# Swapping antibody residues against BolA

The target is cell division protein BolA from Gammaproteobacteria: MNAAEIQNLLSSAIADAAHIAVEGDGGKFNVTIVHPAFETLRPVAKQQMVYGPLQPHIASGAIHAVSMRTLTPEEWRKMKLFG

Starting antibody Fv, with each chain numbered sequentially: VH: QVQLVQSGAEVKKPGSSVKVSCKASGGSISWDATSWVRQAPGQGLEWMGWINLLLDSINYAQKFQGRVIITADESSNTAYMELNSLKSEDTAVYYCAKQEQPDYSSGRSDFIFGLNIWGQGTMVTVSS VL: DIVLTQTPLSLPVSLGDQASISCRSSQSLLHSDGLTLLHWYLQKPGQSPKLLIYKVSNRFSGVPDRFSGSGSGTDFTLKISRVEAEDLGVYFCSQLSLPRRITFGAGTKLELK

Structure prediction before any mutation:
């Protein structure tokens, strides 16, 4: 799979995300997701929101590794300013 | 763990250019901003600029505007700093450094926005 | 650009002393969001700089609790409650301002008497 396919998969599976960006190749990908729910979700739930849709492709070997960054809209705004 | 490994020392003549590389491992060069900072012998730290590919953002310190070009190549996981029209005053150690933010998935939201990962430095000597 | 003025430039100490380093900025570092991006770095001889304190008072991972940072606005202080040999080197304050600009103080060399 490539980054664009993963971005489409996540965009389809995760409602109400303010932003989704996927980078990488060779089965190794970095995912940035901006979602208002991350203000209140526990860490495991944030991870499951992202990992869940990807699990079949991780199991099949189409995705070898995923690093994720789960940001609230306010955290994303600060990242754009100071990052 | 993210690590930054820089290209080797260089000796240059005045008027020439130098391009220093900074290869990331254990993480993506495009994940967070990469800064370039230099230090002349016996002197302090001087920020030159930074690049963030995720944000499509490049900024240069005013002193270096027009002489420095900062780039990054995601496929080789490497950032570059090129300094043109070299003078003897450009003799320095050149560092790359990253603003790696905490893992937000663990419930941490304490943004650092500081340079927490540094390369080993590259000595550039400009002499006639 | 925002100028950071560190005092003193050289700080001779005996091991076990308390040390205090000042960083004063040419303008307030308080951003409208309430952030103050004033950081402290230590550079030991022959090494790259290492982050010690971020956002005025937060110790970075692995930094001993004998290091503390304080201040607001334009006036900031790094304190070391009991200097150890591994603390010797040059301390730099830095700031990140908008538009994206990083500047450093000139450094304070902590050295044995």
């Amino acid at each position: 799979m490539n980054a664009a396919e993963i971005q489409n998969l996540l965009s389809s599976a995760i409602a109400d995300a303010a932003h989704i960006a996927v980078e990488g190749d060779g089965g190794k990908f970095n995912v940035t997701i901006v979602h208002p729910a991350f203000e209140t979700l526990r860490p495991v739930a944030k991870q499951q929101m992202v990992y869940g849709p990807l699990q079949p492709h991780i199991a099949s070997g189409a995705i070898h590794a995923v690093s994720m960054r789960t940001l609230t809209p306010e955290e994303w705004r600060k990242m754009k300013l100071f990052g | 763990q993210v690590q930054l490994v820089q290209s080797g020392a260089e000796v240059k003549k005045p008027g020439s250019s130098v391009k220093v590389s900074c290869k990331a491992s254990g993480g993506s060069i495009s994940w967070d901003a990469t800064s370039w900072v230099r230090q002349a012998p016996g002197q302090g730290l001087e920020w030159m600029g930074w690049i963030n590919l995720l944000l499509d953002s490049i900024n240069y310190a005013q002193k270096f505007q027009g002489r420095v070009i900062i780039t990054a190549d995601e496929s080789s996981n490497t950032a570059y700093m090129e300094l043109n029209s070299l003078k003897s005053e450009d003799t320095a150690v050149y560092y790359c450094a990253k603003q790696e933010q905490p893992d937000y998935s663990s419930g941490r939201s304490d943004f650092i926005f500081g340079l927490n990962i540094w390369g080993q430095g590259t000595m550039v000597t400009v002499s006639s | 650009d925002i100028v950071l003025t560190q005092t003193p430039l050289s700080l001779p100490v005996s091991l076990g002393d308390q040390a205090s380093i000042s960083c004063r900025s040419s303008q307030s570092l308080l951003h409208s969001d309430g952030l103050t991006l004033l950081h402290w770095y230590l550079q030991k001889p022959g090494q790259s700089p290492k982050l010690l304190i971020y956002k005025v008072s937060n110790r970075f991972s692995g930094v001993p609790d004998r290091f503390s940072g304080s201040g607001s606005g334009t006036d900031f202080t790094l304190k070391i409650s009991r200097v150890e040999a591994e603390d010797l080197g040059v301390y730099f304050c830095s700031q990140l301002s908008l538009p994206r600009r990083i500047t450093f103080g000139a450094g304070t060399k902590l050295e044995l008497k």

Every structure and binding verdict here is a prediction from a modelled interface, not a measurement.

## Trial 1

Q: After light D33Y and L96F, does the binder attach better than the starting design?

A: No, it is predicted to attach less well. Light Asp33 forms a salt bridge with target Arg77, whereas tyrosine hydrogen-bonds to it and rests against target Glu74 and Lys78. Light Phe96 meets target Phe82, as leucine does. Lost charge pairing or extra bulk could be responsible. The starting design remains the current lead.

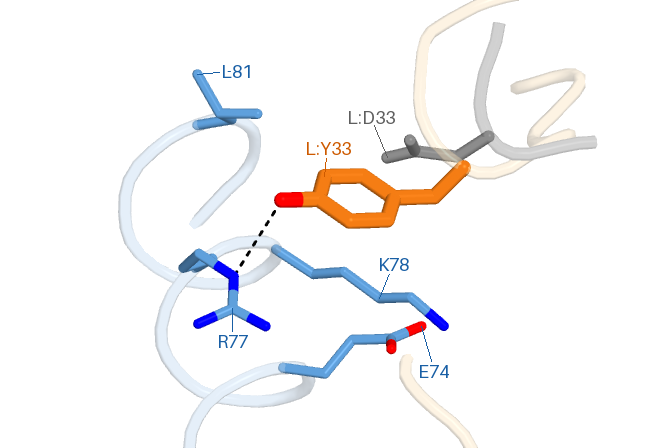
Light D33Y near target Glu74, Arg77 and Lys78, with the old side chain gray, the new one orange and target residues blue. Dashes in these pictures mark polar contacts in a single prediction; the text goes by what most predictions agree on, which may be fewer bonds.

## Trial 2

Q: How do heavy G107E, F111W and F113L affect binding?

A: Unfavourably: predicted binding suffers. In the current lead, heavy Gly107 grazes target Pro43 and Lys46, while heavy Phe111 and Phe113 share target Met79, with Phe113 also reaching Lys78, Phe82 and Gly83. Resizing both rings may spoil that fit, but the variant has no reliable pose to inspect. It is dropped.

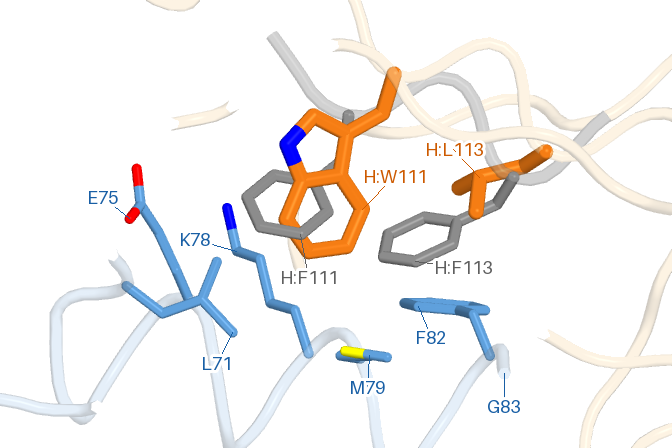
Heavy F111W and F113L beside target Glu75, Met79 and Phe82.

## Trial 3

Q: After heavy L55A, does the binder hold the target more or less avidly?

A: Apparently neither; predicted binding looks unchanged. Heavy Leu55 lies against target Trp76, Lys80 and Gly83, and alanine reaches only Lys80. Heavy Leu54 and Ala33 pick up Trp76 and Gly83, which may compensate. The salt bridge from heavy Asp32 to target Arg69 also goes, without evident cost. Leu55 stays.

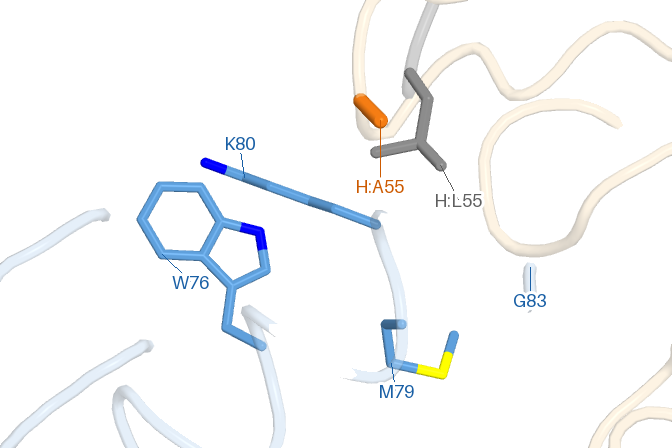
Heavy L55A near target Trp76, Lys80 and Gly83.

## Trial 4

Q: What is the binding consequence of heavy D32N and D103E with light L35A?

A: Reduced predicted binding. Asparagine removes the charge that pairs heavy Asp32 with target Arg69, and alanine trims light Leu35, which leans on target Phe82. Heavy Asp103 only brushes target Met68 before its lengthening. With no dependable pose, the cause is unresolved, and none of these swaps is kept.

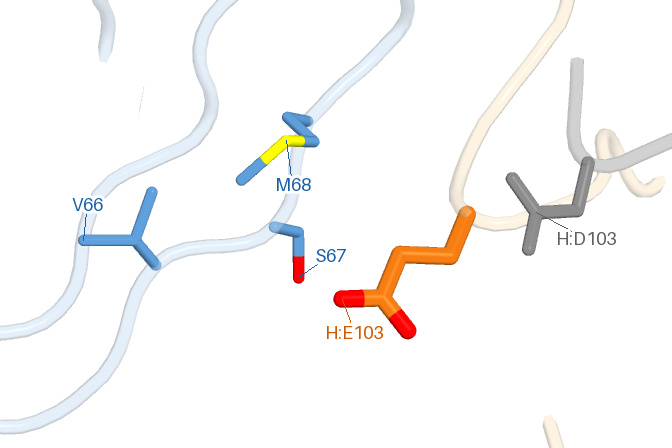
Heavy D103E, laid onto the earlier design's pose, near target Val66, Ser67 and Met68.

## Trial 5

Q: Is binding lower or higher after heavy S28K with light D33N and R100K?

A: Neither; it is computed to be essentially the same. Heavy position 28 trades a hydrogen bond with target Asn30 for packing. Light Lys100 still bonds to target backbone, at Lys80 and Gly83 instead of Lys80 and Leu81. Light Asn33 gives up the salt bridge to target Arg77, suggesting that it is dispensable in this combination. The current lead stands.

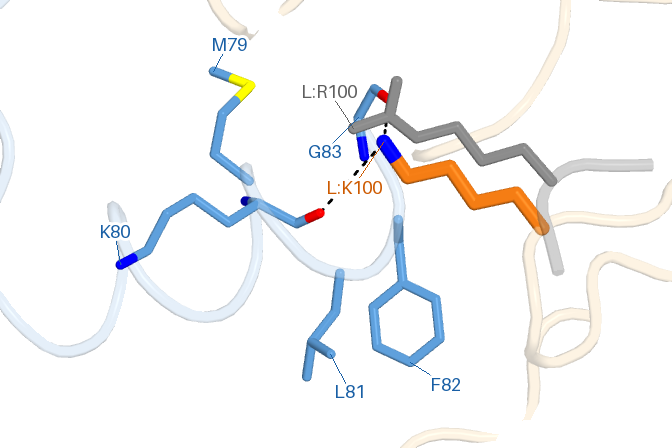
Light R100K beside target Lys80, Leu81 and Gly83.

## Trial 6

Q: Would heavy N52W, Y104I and F111W hurt how the binder sticks?

A: Yes, they are predicted to hurt badly. In the current lead, heavy Asn52 skims target Gly83, heavy Tyr104 lies against target Arg69 and Leu71, and heavy Phe111 covers target Glu75 and Met79. The tryptophans may crowd the interface, though no trustworthy pose emerges to show it. The swaps are discarded.

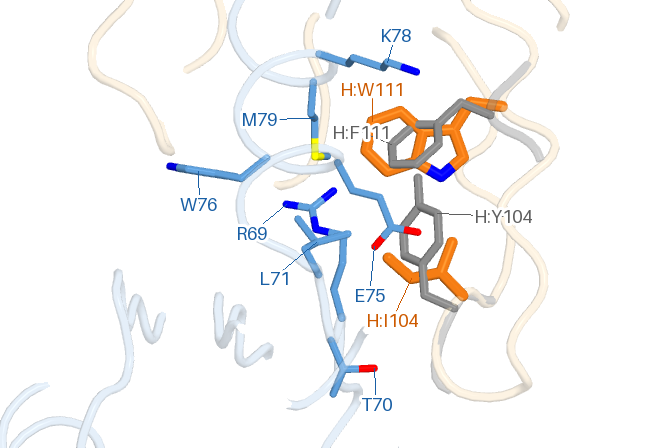
Heavy F111W and Y104I near target Arg69, Leu71, Glu75 and Met79.

## Trial 7

Q: Does the binder attach better after heavy S109Y?

A: Yes, it is predicted to attach better. Heavy Ser109 hardly reaches target Glu75. Tyrosine spreads across target Arg69, Thr70, Leu71 and Glu75, hydrogen-bonds to the Thr70 backbone, and bonds to Glu75 through its own backbone. A broad ring with a polar tip seems well suited to this strand, which offers both carbon surface and backbone partners. This variant becomes the current lead.

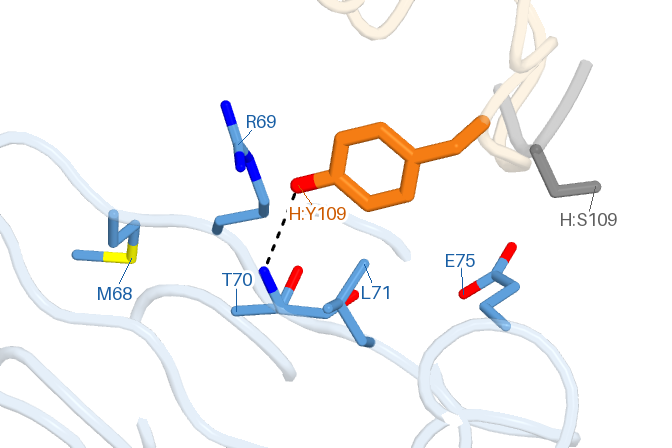
Heavy S109Y beside target Arg69, Thr70, Leu71 and Glu75.

## Trial 8

Q: How would you characterise the effect of light L37I?

A: Very unfavourable: modelled binding suffers greatly. Both isomers touch target Phe82, but heavy Trp31, Tyr109 and Phe113 lose their respective holds on target Ser67, Glu75 and Met79. Isoleucine branches closer to the backbone and may shift how the target sits, although the local contact does not explain so large a drop. Leu37 stays.

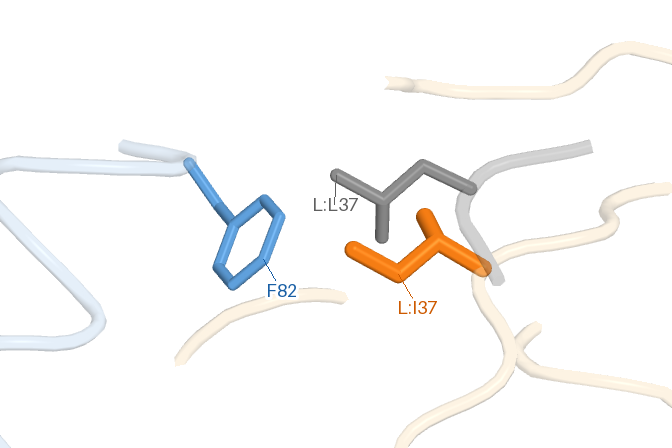
Light L37I beside target Phe82.

## Trial 9

Q: After heavy Y109N and F111Y, does the binder hold on more or less avidly?

A: Much less avidly, the prediction suggests. Heavy Asn109 contacts only target Glu75, abandoning the strand from Arg69 to Leu71. Heavy Tyr111 keeps target Met79 and Leu71 within reach but leaves Glu75. Losing the ring at 109 is a plausible cause, given trial 7, though the added hydroxyl at 111 could contribute. Neither swap is retained.

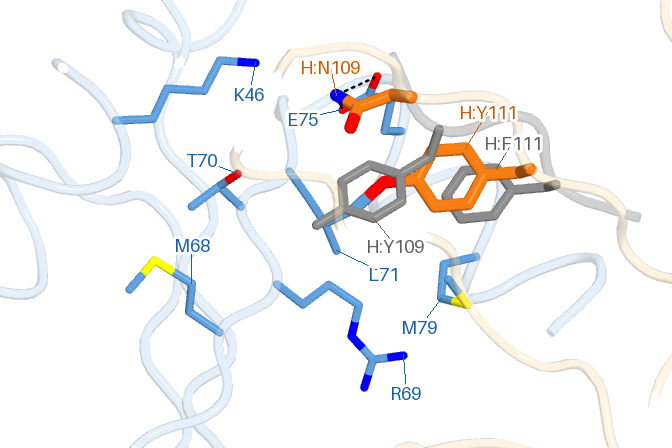
Heavy Y109N and F111Y near target Arg69, Thr70, Leu71, Glu75 and Met79.

## Trial 10

Q: What do heavy S28P, W50R and S106G mean for binding?

A: Enhanced binding is predicted. Heavy Trp50 makes only glancing contact with target Phe82 and Gly83, whereas arginine hydrogen-bonds to the Gly83 backbone. Gly83 ends the target chain shown, so a positive side chain may suit its terminal carboxylate. Heavy Pro28 settles against target Asn30, heavy Gly106 just reaches target Pro43, and heavy Trp31 gains a hydrogen bond to target Thr32. Credit cannot be divided, and all three swaps enter the current lead.

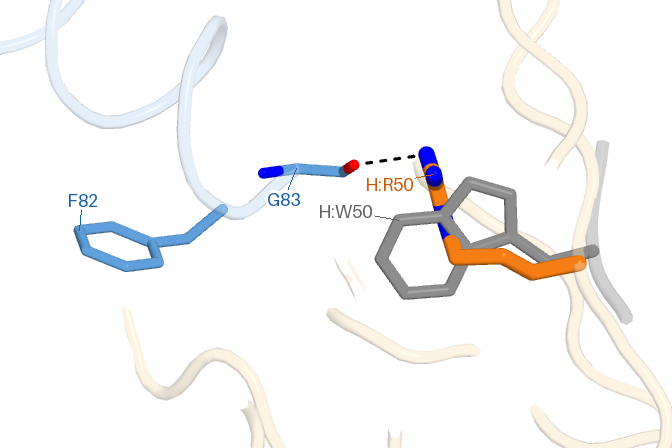
Heavy W50R near target Phe82 and Gly83.

## Trial 11

Q: Is binding lower or higher after heavy F113L and light D33R?

A: Far lower, as modelled. Heavy Leu113 retains target Phe82 but loses the ring's contacts with Lys78, Met79 and Gly83. Light Arg33 forms a salt bridge with target Glu74, yet puts positive charge beside target Arg77, the former partner of aspartate. Thinner packing and repulsion may both matter. The current lead is unchanged.

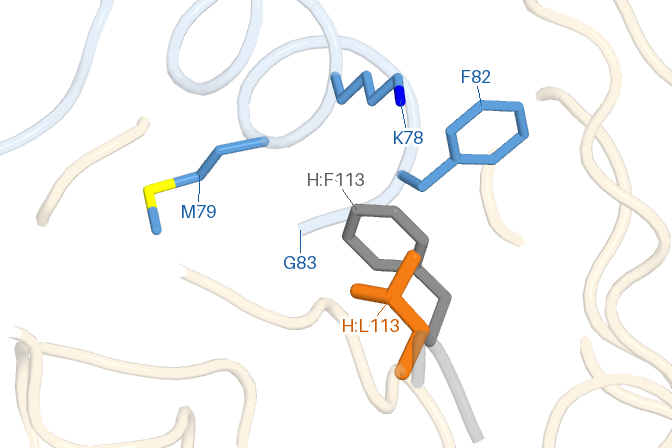
Heavy F113L beside target Lys78, Met79, Phe82 and Gly83.

## Trial 12

Q: Would heavy L55V, F111L and F113N hurt the binder's grip?

A: Yes, a large loss is predicted. Heavy Val55 keeps target Trp76 and Lys80 but misses Gly83. Heavy Leu111 moves from target Leu71, Glu75 and Met79 to Phe82, and heavy Asn113 merely hydrogen-bonds to the Phe82 backbone. Since alanine is tolerated at 55, removing both rings from target Met79 seems the likelier cause. The variant is set aside.

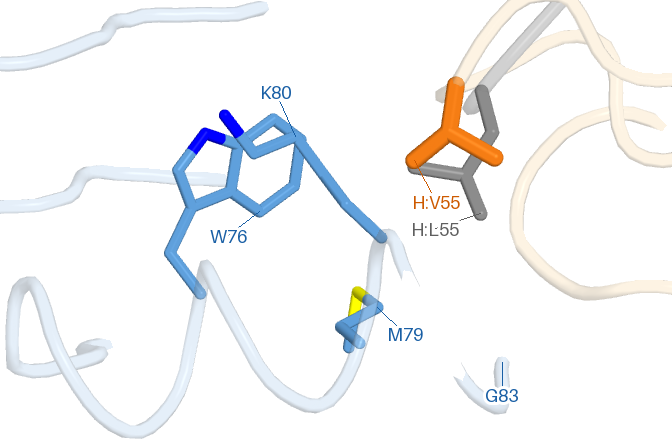
Heavy L55V near target Trp76, Lys80 and Gly83.

## Trial 13

Q: After heavy Q101L and S105G, does the binder attach better?

A: Yes, better attachment is predicted. By now heavy Gln101 has no consistent target contact. Leucine nestles against target Met79 and Arg69, whose long side chains offer nonpolar surface, and its backbone hydrogen-bonds to Arg69. Heavy position 105 stays clear of the target, but glycine may let the loop bend, as heavy Gly106 gains a backbone bond to target Lys46. Although heavy Tyr109 releases target Glu75, the pair joins the current lead.

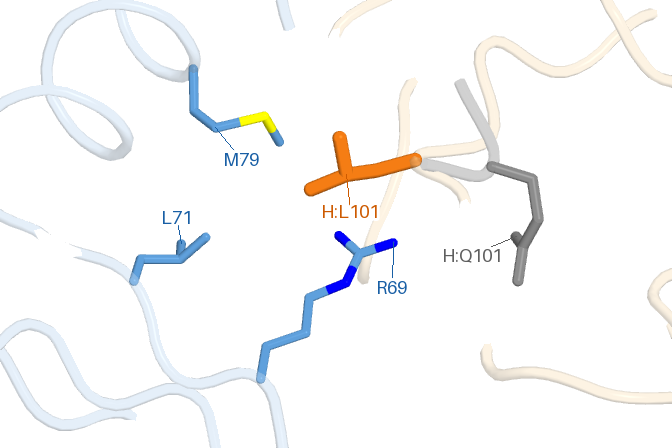
Heavy Q101L near target Arg69, Leu71 and Met79.

## Trial 14

Q: What effect do heavy I112P and light L35E have?

A: An unfavourable one: computed binding suffers. Heavy position 112 has no lasting target contact as either residue. Light Glu35 still touches target Phe82 and adds a salt bridge to target Lys78. However, heavy Leu101 and Gly106 lose their backbone bonds to target Arg69 and Lys46. Either a charge beside Phe82 or a stiffer loop could be unsettling the fit. Neither swap is carried forward.

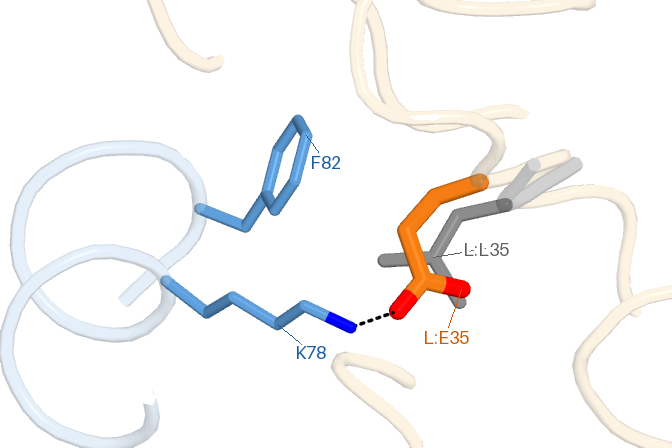
Light L35E beside target Lys78 and Phe82.

## Trial 15

Q: After heavy P102L, does the binder bind more or less avidly?

A: Apparently neither; modelled binding is about as before. Neither proline nor leucine engages the target steadily here. Heavy Leu101 loses its bond to target Arg69 and its contact with target Met79, while heavy Leu55 picks up Met79. Those particular Leu101 contacts therefore seem replaceable. Pro102 stays.

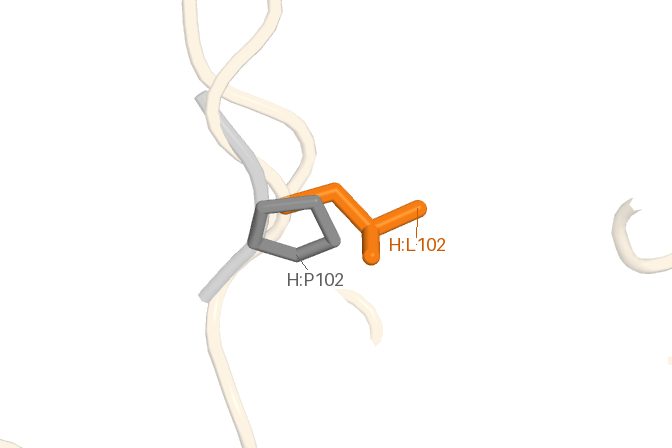
Heavy P102L, with no target residue close enough to be drawn.

## Trial 16

Q: What is the binding consequence of light L35E alone?

A: Sharply reduced predicted binding. Glutamate again pairs with target Lys78 and, like leucine, touches target Phe82. Heavy Leu101 lets go of target Arg69, and heavy Gly106 loses its bond to target Lys46. The salt bridge probably cannot repay the cost of placing a carboxylate against a nonpolar ring. This swap is thus enough to do harm without heavy I112P, and Leu35 stays.

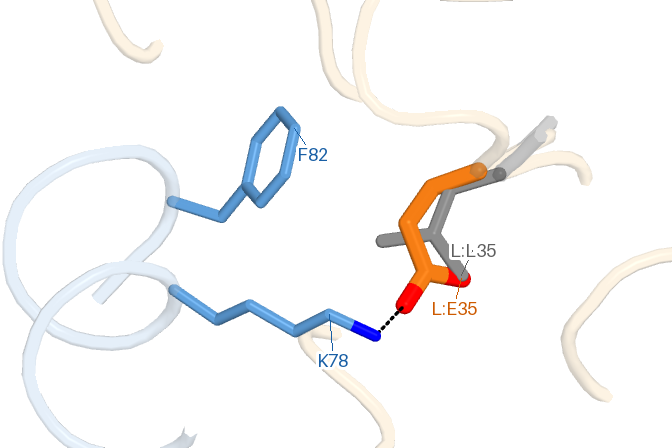
Light L35E near target Lys78 and Phe82.

## What BolA asks of a binder

The best design comes from trial 13 and carries heavy S28P, W50R, Q101L, S105G, S106G and S109Y. Its modelled interface is confident, and it is predicted to bind far better than the starting design.

Final sequence: VH: QVQLVQSGAEVKKPGSSVKVSCKASGGPISWDATSWVRQAPGQGLEWMGRINLLLDSINYAQKFQGRVIITADESSNTAYMELNSLKSEDTAVYYCAKQELPDYGGGRYDFIFGLNIWGQGTMVTVSS VL: DIVLTQTPLSLPVSLGDQASISCRSSQSLLHSDGLTLLHWYLQKPGQSPKLLIYKVSNRFSGVPDRFSGSGSGTDFTLKISRVEAEDLGVYFCSQLSLPRRITFGAGTKLELK

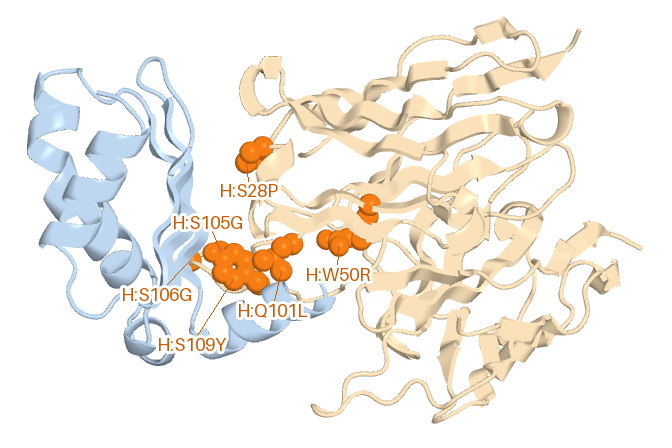
The whole final complex, with the target pale blue, the binder pale orange and side chains that differ from the start as orange spheres.

The predictions favor a close, largely nonpolar fit around target Phe82 and Met79. Light Leu35 and Leu37 are best left as leucines, alongside light Leu96 and Leu98. Phenylalanine appears preferred at heavy 111 and 113: every variant replacing either fares worse, though always with other swaps present.

Along the target strand from Arg69 to Leu71, the best-supported gain is heavy Tyr109, which combines ring packing with a hydrogen bond to the backbone. Heavy Trp31, never varied, also lies against Arg69. Heavy Leu101 with Gly105, and heavy Pro28 with Arg50 and Gly106, are favored as groups. They supply nonpolar packing, a flexible loop near target Lys46 and a positive partner for the target's chain end.

Heavy 55 and 102 look more forgiving, tolerating alanine and leucine respectively. The predictions argue against isoleucine at light 37, glutamate at light 35 and, less certainly, arginine at light 33. Above all, they discourage giving up nonpolar packing around target Phe82 and Met79 for a new salt bridge.